# Pairing a minibinder with an ABC transporter subunit

The target is an amino acid ABC transporter ATP-binding protein: MVFQSFNLFPHLTVLQNITLAPVRVQRRSLEEAIAQAEQLLAKVGLAEMGDRHPESLSGGQKQRVAIARALATNPAVMFYDEPTSALDPERSEEVRAVLRDLNQEGMTQLVVTHDMRFAKNASDYVIFIEEGQIVEIGKPEQIFVNPVHERTRRFLRTVLG

The starting design is a 69-residue minibinder: MSLRKIFFVEAADPDGGNIIQSVIPRDGELELVVEAESISEAKRRRYEAALRVVAERLGVKRVKIRIRR

Co-folded model of the target and the binder:
């Protein structure tokens, strides 16, 4: 399933989707917003695609456009809930690569996911939440190798083993 | 402790996901705006717990989830 209809405006181009909030909400000049949007598209591997409409994009491309659109507001935090769950493995890896690159650039990203391999390999910290309660917080090498809490150990035995 | 990226592990909501949202602190508050008809109380609590961890490390005192249709 593709969620782009409620995240990207189908009647707007890729470039127009990215510049909407900077111009309309943040009152930045269109020229500045376009220049930034082109840089952001290059960052997510979609240079030269600003004139496309969402319907011409793959699900992975739509997700990367959505990332660029969110970045255009200059956020303190990027929040994701299962950003790749609707994508096939190849499209999912395209999106995960962008998230890794943003992390290397110092972006604070909060990712809700079941992808334990991604969480283990790409995170700086893991927050284990069960039934809306924080069970354990730690670095991935602690959580995945030597969790402190029995609920964490039980969950990891089920999922990893 | 400086946060660069946080991942958490929880049983996925099969109907959830594919939210990508920028969050900008304003007036001492981190607000997540969710474009949806509604969210479950379990999902709201999950998002709030995760946001609170990040807010604390950014020195922001409050978190808020707002639903926008």

The site centers on the target's β-sheet. The binder's first strand runs between target strands containing Val111 and Ile127, and its second pairs with the target from Ala76 to Asp81. A binder helix covers the target's Phe79, Leu110 and Ile127.

Nothing here was measured: structures and effects on binding are all computed predictions. Each variant is made from, and compared with, the best design so far, called the working design.

## The second strand and the helix

What happens with I20S in the second strand and Y47F in the helix?

The pair is predicted to weaken binding and is dropped. Binder Ile20 lies against the target's Gln63, Ala66, Ile67 and Tyr80. Serine keeps these neighbors and hydrogen-bonds to Gln63, but offers less nonpolar surface. Phenylalanine lacks the hydroxyl that links binder Tyr47 to target Asp81. Either loss could be responsible.

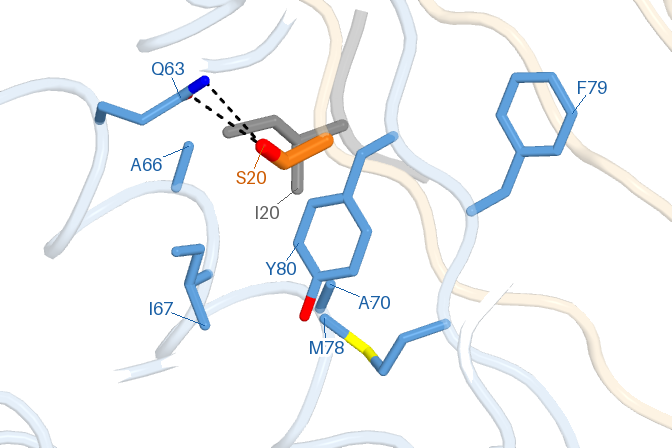
I20S, with the old side chain gray, the new one orange and target residues, including Gln63, Ile67 and Tyr80, blue. The close-ups each come from a single predicted structure, whose polar contacts are dashed; the text counts only contacts that most of the models share.

How does the design fare with V23A in the second strand and A50I in the helix?

Predicted binding weakens, so neither change stays. Binder Ala23 retains valine's backbone bonds but loses its side-chain contact with target Val77. Binder Ile50 reaches the target's Phe79 and Ile129 as well as Leu110, which alanine already touches. Lost strand packing or crowding under the helix may outweigh those additions.

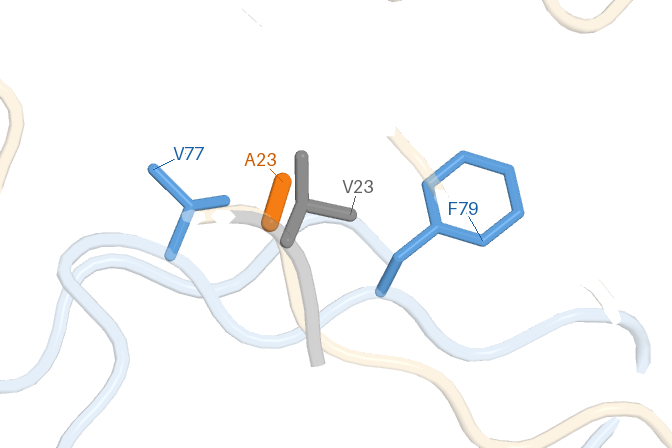
V23A beside target Val77 and Phe79.

What does A50E do in the helix?

It is predicted to weaken binding greatly and is discarded. Binder Ala50 rests on target Leu110, whereas the variant cannot be placed reliably on the target. A likely reason is the cost of burying a larger, charged side chain against a nonpolar surface.

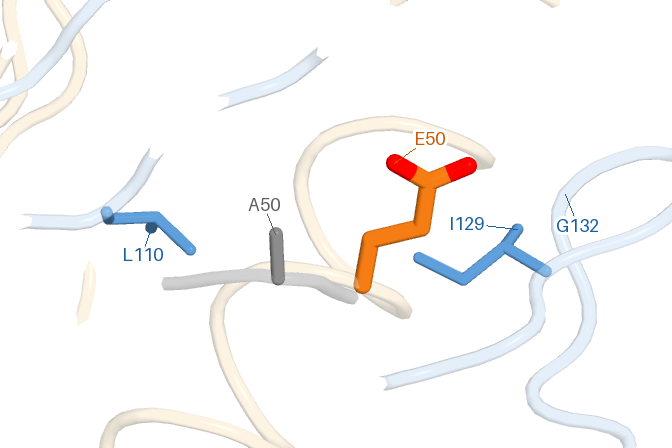
A50E laid onto the earlier design's pose, near target Leu110, Ile129 and Gly132.

What about Y47F alone?

This change is expected to weaken binding, and tyrosine stays. The binder's ring still meets target Phe79 and Asp81 and now touches Val112, but its hydrogen bond to Asp81 is gone. The hydroxyl appears to matter, even though binder Lys43 gains a salt bridge to that aspartate. Its loss could also account for the earlier result with I20S.

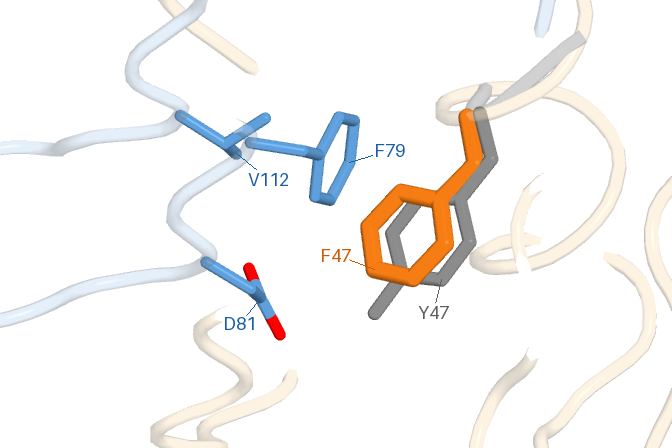
Y47F among target Phe79, Asp81 and Val112.

What follows from G17A in the loop before the second strand, together with S22D in that strand?

Modelled binding weakens sharply, and the starting design stands. Binder Gly17 grazes target Asp81 and Glu82, while binder Ser22 fits against target Ala70 and Pro75 and hydrogen-bonds to Thr73. The variant has no dependable bound structure. Aspartate may bring charge into a tight space, or alanine may restrict a turn that needs glycine.

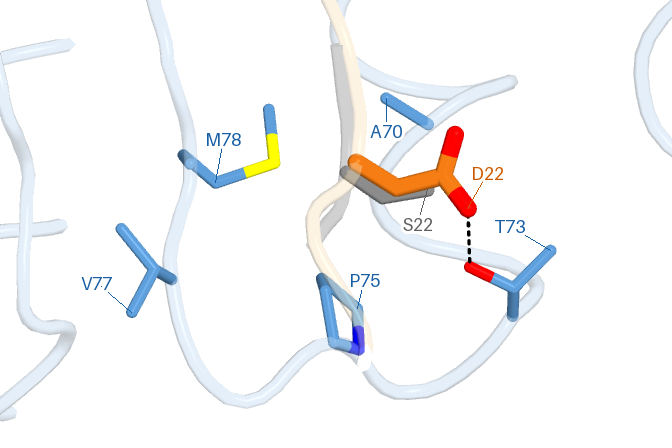
S22D near target Ala70, Thr73 and Pro75.

## The first strand and its flanking loops

How do F8V and E10P affect the first strand?

Together they are predicted to strengthen binding greatly, and both enter the working design. Binder Phe8 contacts the target's Leu110, Val111, Val112, Ile127 and Ile129. Valine instead faces target Phe118, Ala119 and Ser123 and pairs its backbone with Tyr125 and Ile127, a role previously held by binder Phe7. Binder Glu10 has a backbone hydrogen bond to target His114, whereas proline nestles against target Met116, Val126 and Phe155.

The strand thus appears to slip by one residue, placing valine and proline in nonpolar surroundings, and binder Ala11 gains backbone pairing with target Thr113. Neither change can be credited alone.

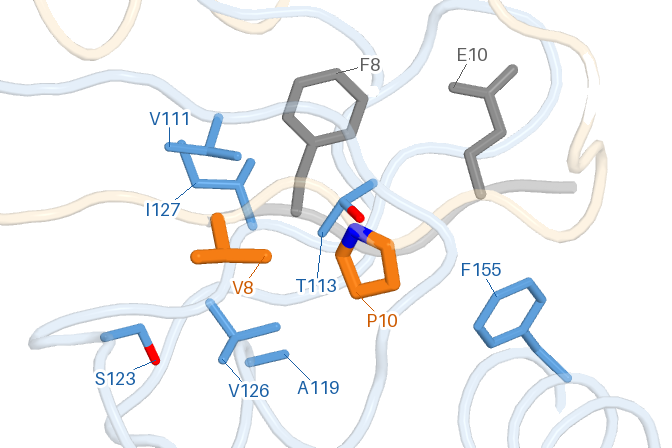
F8V and E10P with target residues including Ala119, Ser123, Val126 and Phe155.

Do P14G, in the loop after this strand, and R69L, at the binder's C-terminus, make a difference?

Predicted binding is about the same, and neither is kept. Glycine gives up the contact between binder Pro14 and target His114, which suggests that it contributes little. Binder position 69 has no lasting contact with the target as either arginine or leucine.

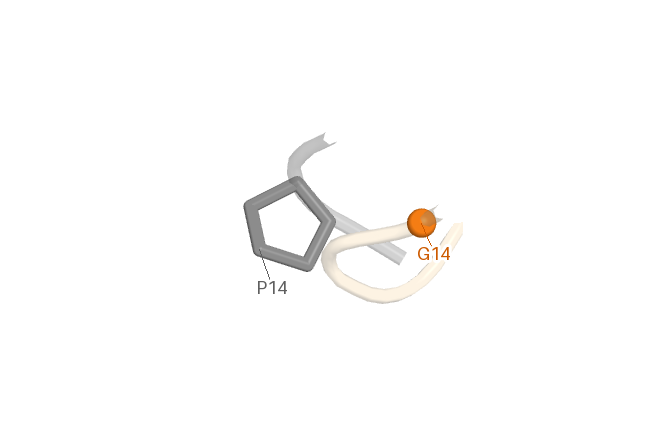
P14G with the old binder laid onto the new pose and no target residue close enough to draw.

What comes of R4N in the N-terminal loop?

Computed binding holds level, so arginine remains. Both side chains sit against target Gly106, and asparagine adds a hydrogen bond to its backbone. Such a bond may gain little if it merely replaces one with water.

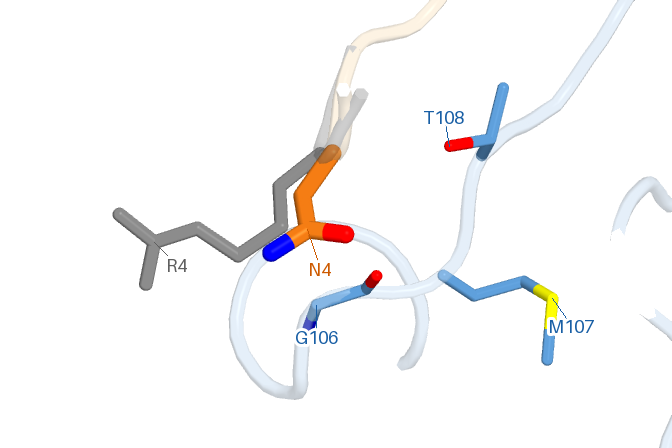
R4N beside target Gly106, Met107 and Thr108.

What does A11I do just past the first strand?

It is predicted to strengthen binding and is carried forward. Binder Ile11 preserves alanine's backbone pairing with target Thr113 and adds side-chain contact with Val112, Thr113 and His114. The branched group plausibly fills space that a methyl leaves open. Elsewhere, binder Phe7 gains contact with target Leu110.

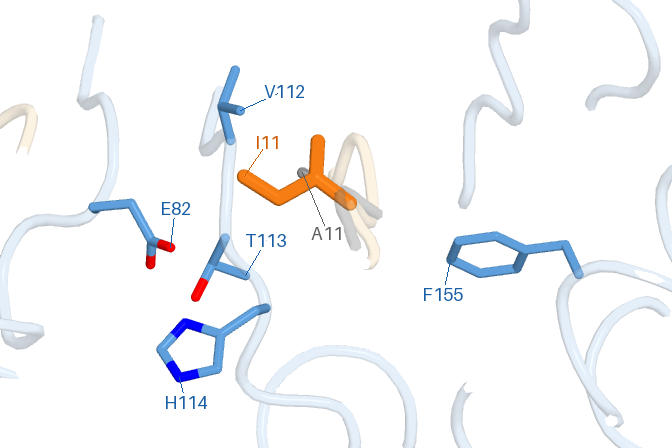
A11I with target Glu82, Val112, Thr113, His114 and Phe155.

## Across both strands and the loops

How does Q21G play out in the second strand?

Binding is expected to strengthen, and glycine joins the working design. Both residues pair through the backbone with target Phe79, so the local contacts do not explain the gain. Farther away, binder Ser2, Leu3 and Arg4 gain contacts with target Gly106 or Thr108, while Arg4 leaves target Asn103 and Gln104.

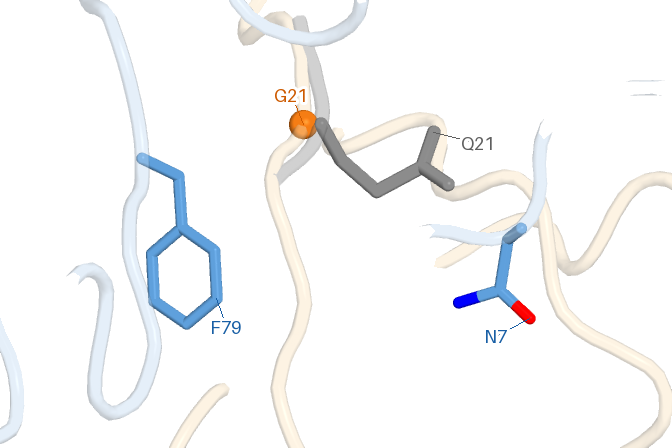
Q21G near target Asn7 and Phe79.

What is the effect of L3V near the N-terminus with N18S just before the second strand?

The pair leaves predicted binding essentially unchanged and is not adopted. Valine loses the packing and backbone hydrogen bond that binder Leu3 makes with target Thr108. Binder Ser18, like asparagine, hydrogen-bonds to target Gln63 and the backbone of Glu82.

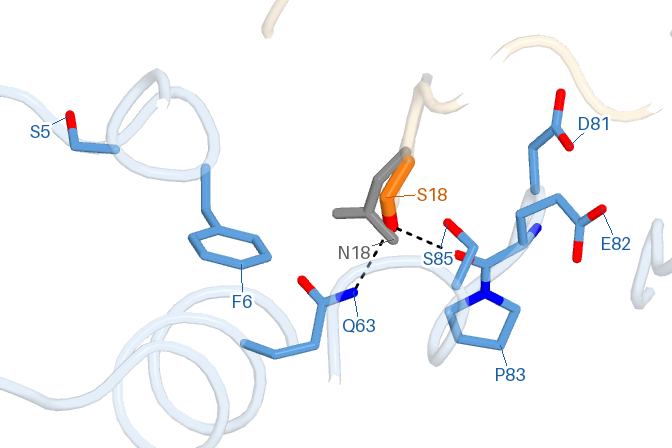
N18S, from the paired variant, near target Phe6, Gln63, Glu82 and Ser85.

And N18S by itself?

There is again no clear shift in modelled binding, and asparagine stays. The hydrogen bonds to target Gln63 and Glu82 persist, so either small polar residue seems to serve. Comparing the two variants suggests that L3V also has little effect.

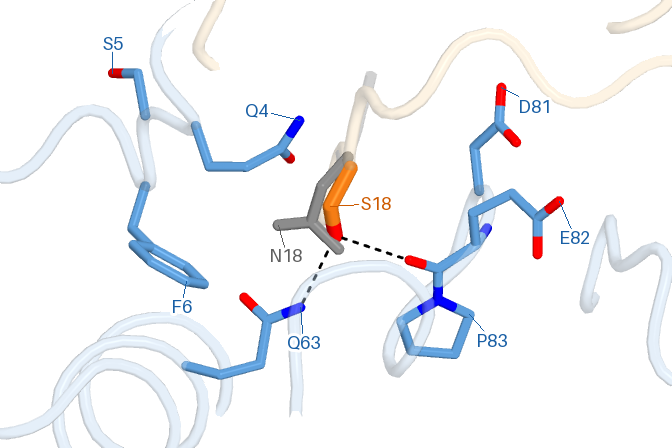
N18S alone, near target Gln63, Asp81, Glu82 and Pro83.

Does D13Q, in the loop between the strands, alter anything?

Binding is predicted to stay about level, and the change is left out. Binder Asp13 has no stable target partner, and glutamine only brushes target His114. This position probably lies too far out for its charge to matter much.

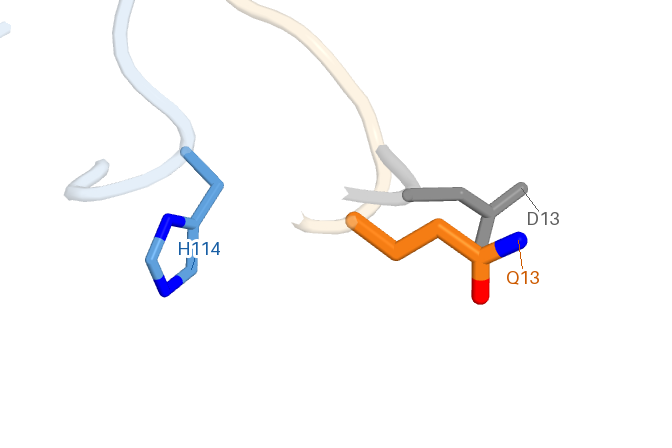
D13Q beside target His114.

What happens with K5G in the first strand and P25L at the end of the second?

Computed binding hardly moves, so the working design is retained. Glycine loses binder Lys5's contacts with target Asp124 and Tyr125 but keeps the backbone pairing with Gln109. Leucine only skims target Ala76, on which binder Pro25 rests. Both original side chains look dispensable, although opposing effects could cancel.

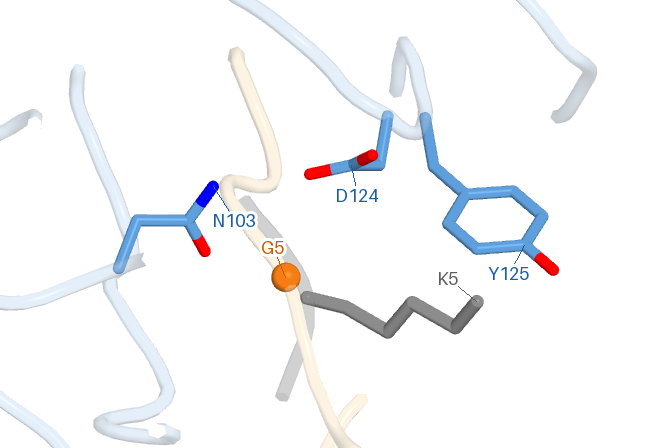
K5G near target Asn103, Asp124 and Tyr125.

How do G16W in the connecting loop and I20W in the second strand fare?

They are predicted to weaken binding and are set aside. Binder Gly16 makes no regular contact, and tryptophan there scarcely reaches target Val2. Binder Trp20 keeps isoleucine's contacts with target Gln63, Ile67 and Tyr80 but loses Ala66. The broad ring may fit this patch poorly, or the loop may miss glycine's flexibility.

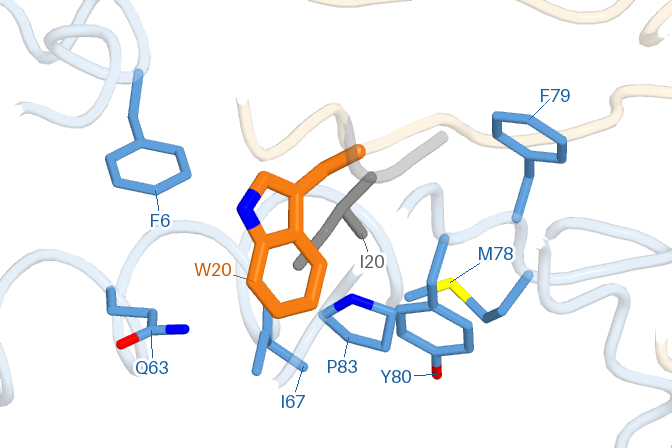
I20W among target residues including Gln63, Ile67 and Tyr80.

What do F7K in the first strand and A12I in the following loop bring?

Predicted binding weakens drastically, and both are rejected. In the working design, binder Phe7 lies among target Thr108, Leu110, Tyr125 and Ile127, and binder Ala12 touches target Phe155. No trustworthy arrangement emerges for the variant. Burying lysine's charge in that largely nonpolar site is a plausible cause, but crowding by isoleucine cannot be excluded.

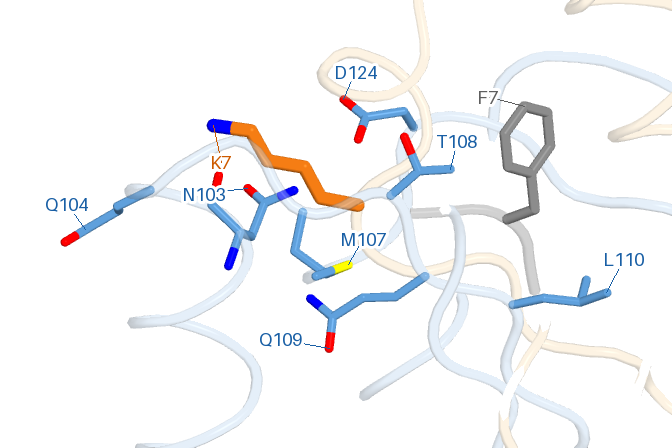
F7K laid onto the earlier design's pose, near target Thr108, Gln109, Leu110 and Asp124.

## The interface as a whole

The best design overall carries F8V, E10P, A11I and Q21G. Its interface is modelled with confidence, and it is predicted to bind far more strongly than the start.

Its sequence is: MSLRKIFVVPIADPDGGNIIGSVIPRDGELELVVEAESISEAKRRRYEAALRVVAERLGVKRVKIRIRR

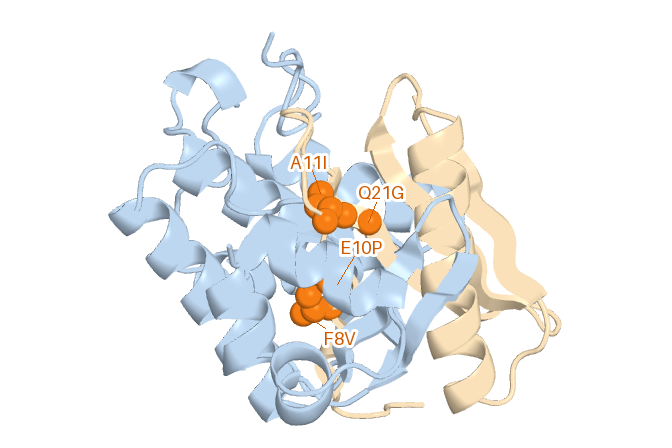
The final complex, with the target pale blue, the binder pale orange and side chains that differ from the start as orange spheres.

The predictions favor a binder that pairs its strands with the target's sheet and fills the neighboring spaces with nonpolar side chains. Along the binder's first strand and just beyond it, that means Phe7, Val8, Val9, Pro10 and a branched Ile11, with Val8 and Pro10 supported only as a pair.

In the binder's second strand, they favor glycine at 21. Nonpolar Ile20 and Val23 and small, polar Ser22 look worth keeping, though each is changed only alongside another residue. In the helix, they favor Tyr47, whose hydroxyl reaches target Asp81, and a small, uncharged residue at 50. Binder position 18 accepts asparagine or serine, and the changes tried at 3, 4, 5, 13, 14, 25 and 69 make little predicted difference.

The clearest things to avoid are glutamate at binder position 50 and loss of the Tyr47 hydroxyl. Paired changes also cast doubt on charge at binder positions 7 and 22 and on extra bulk at 20 and 50.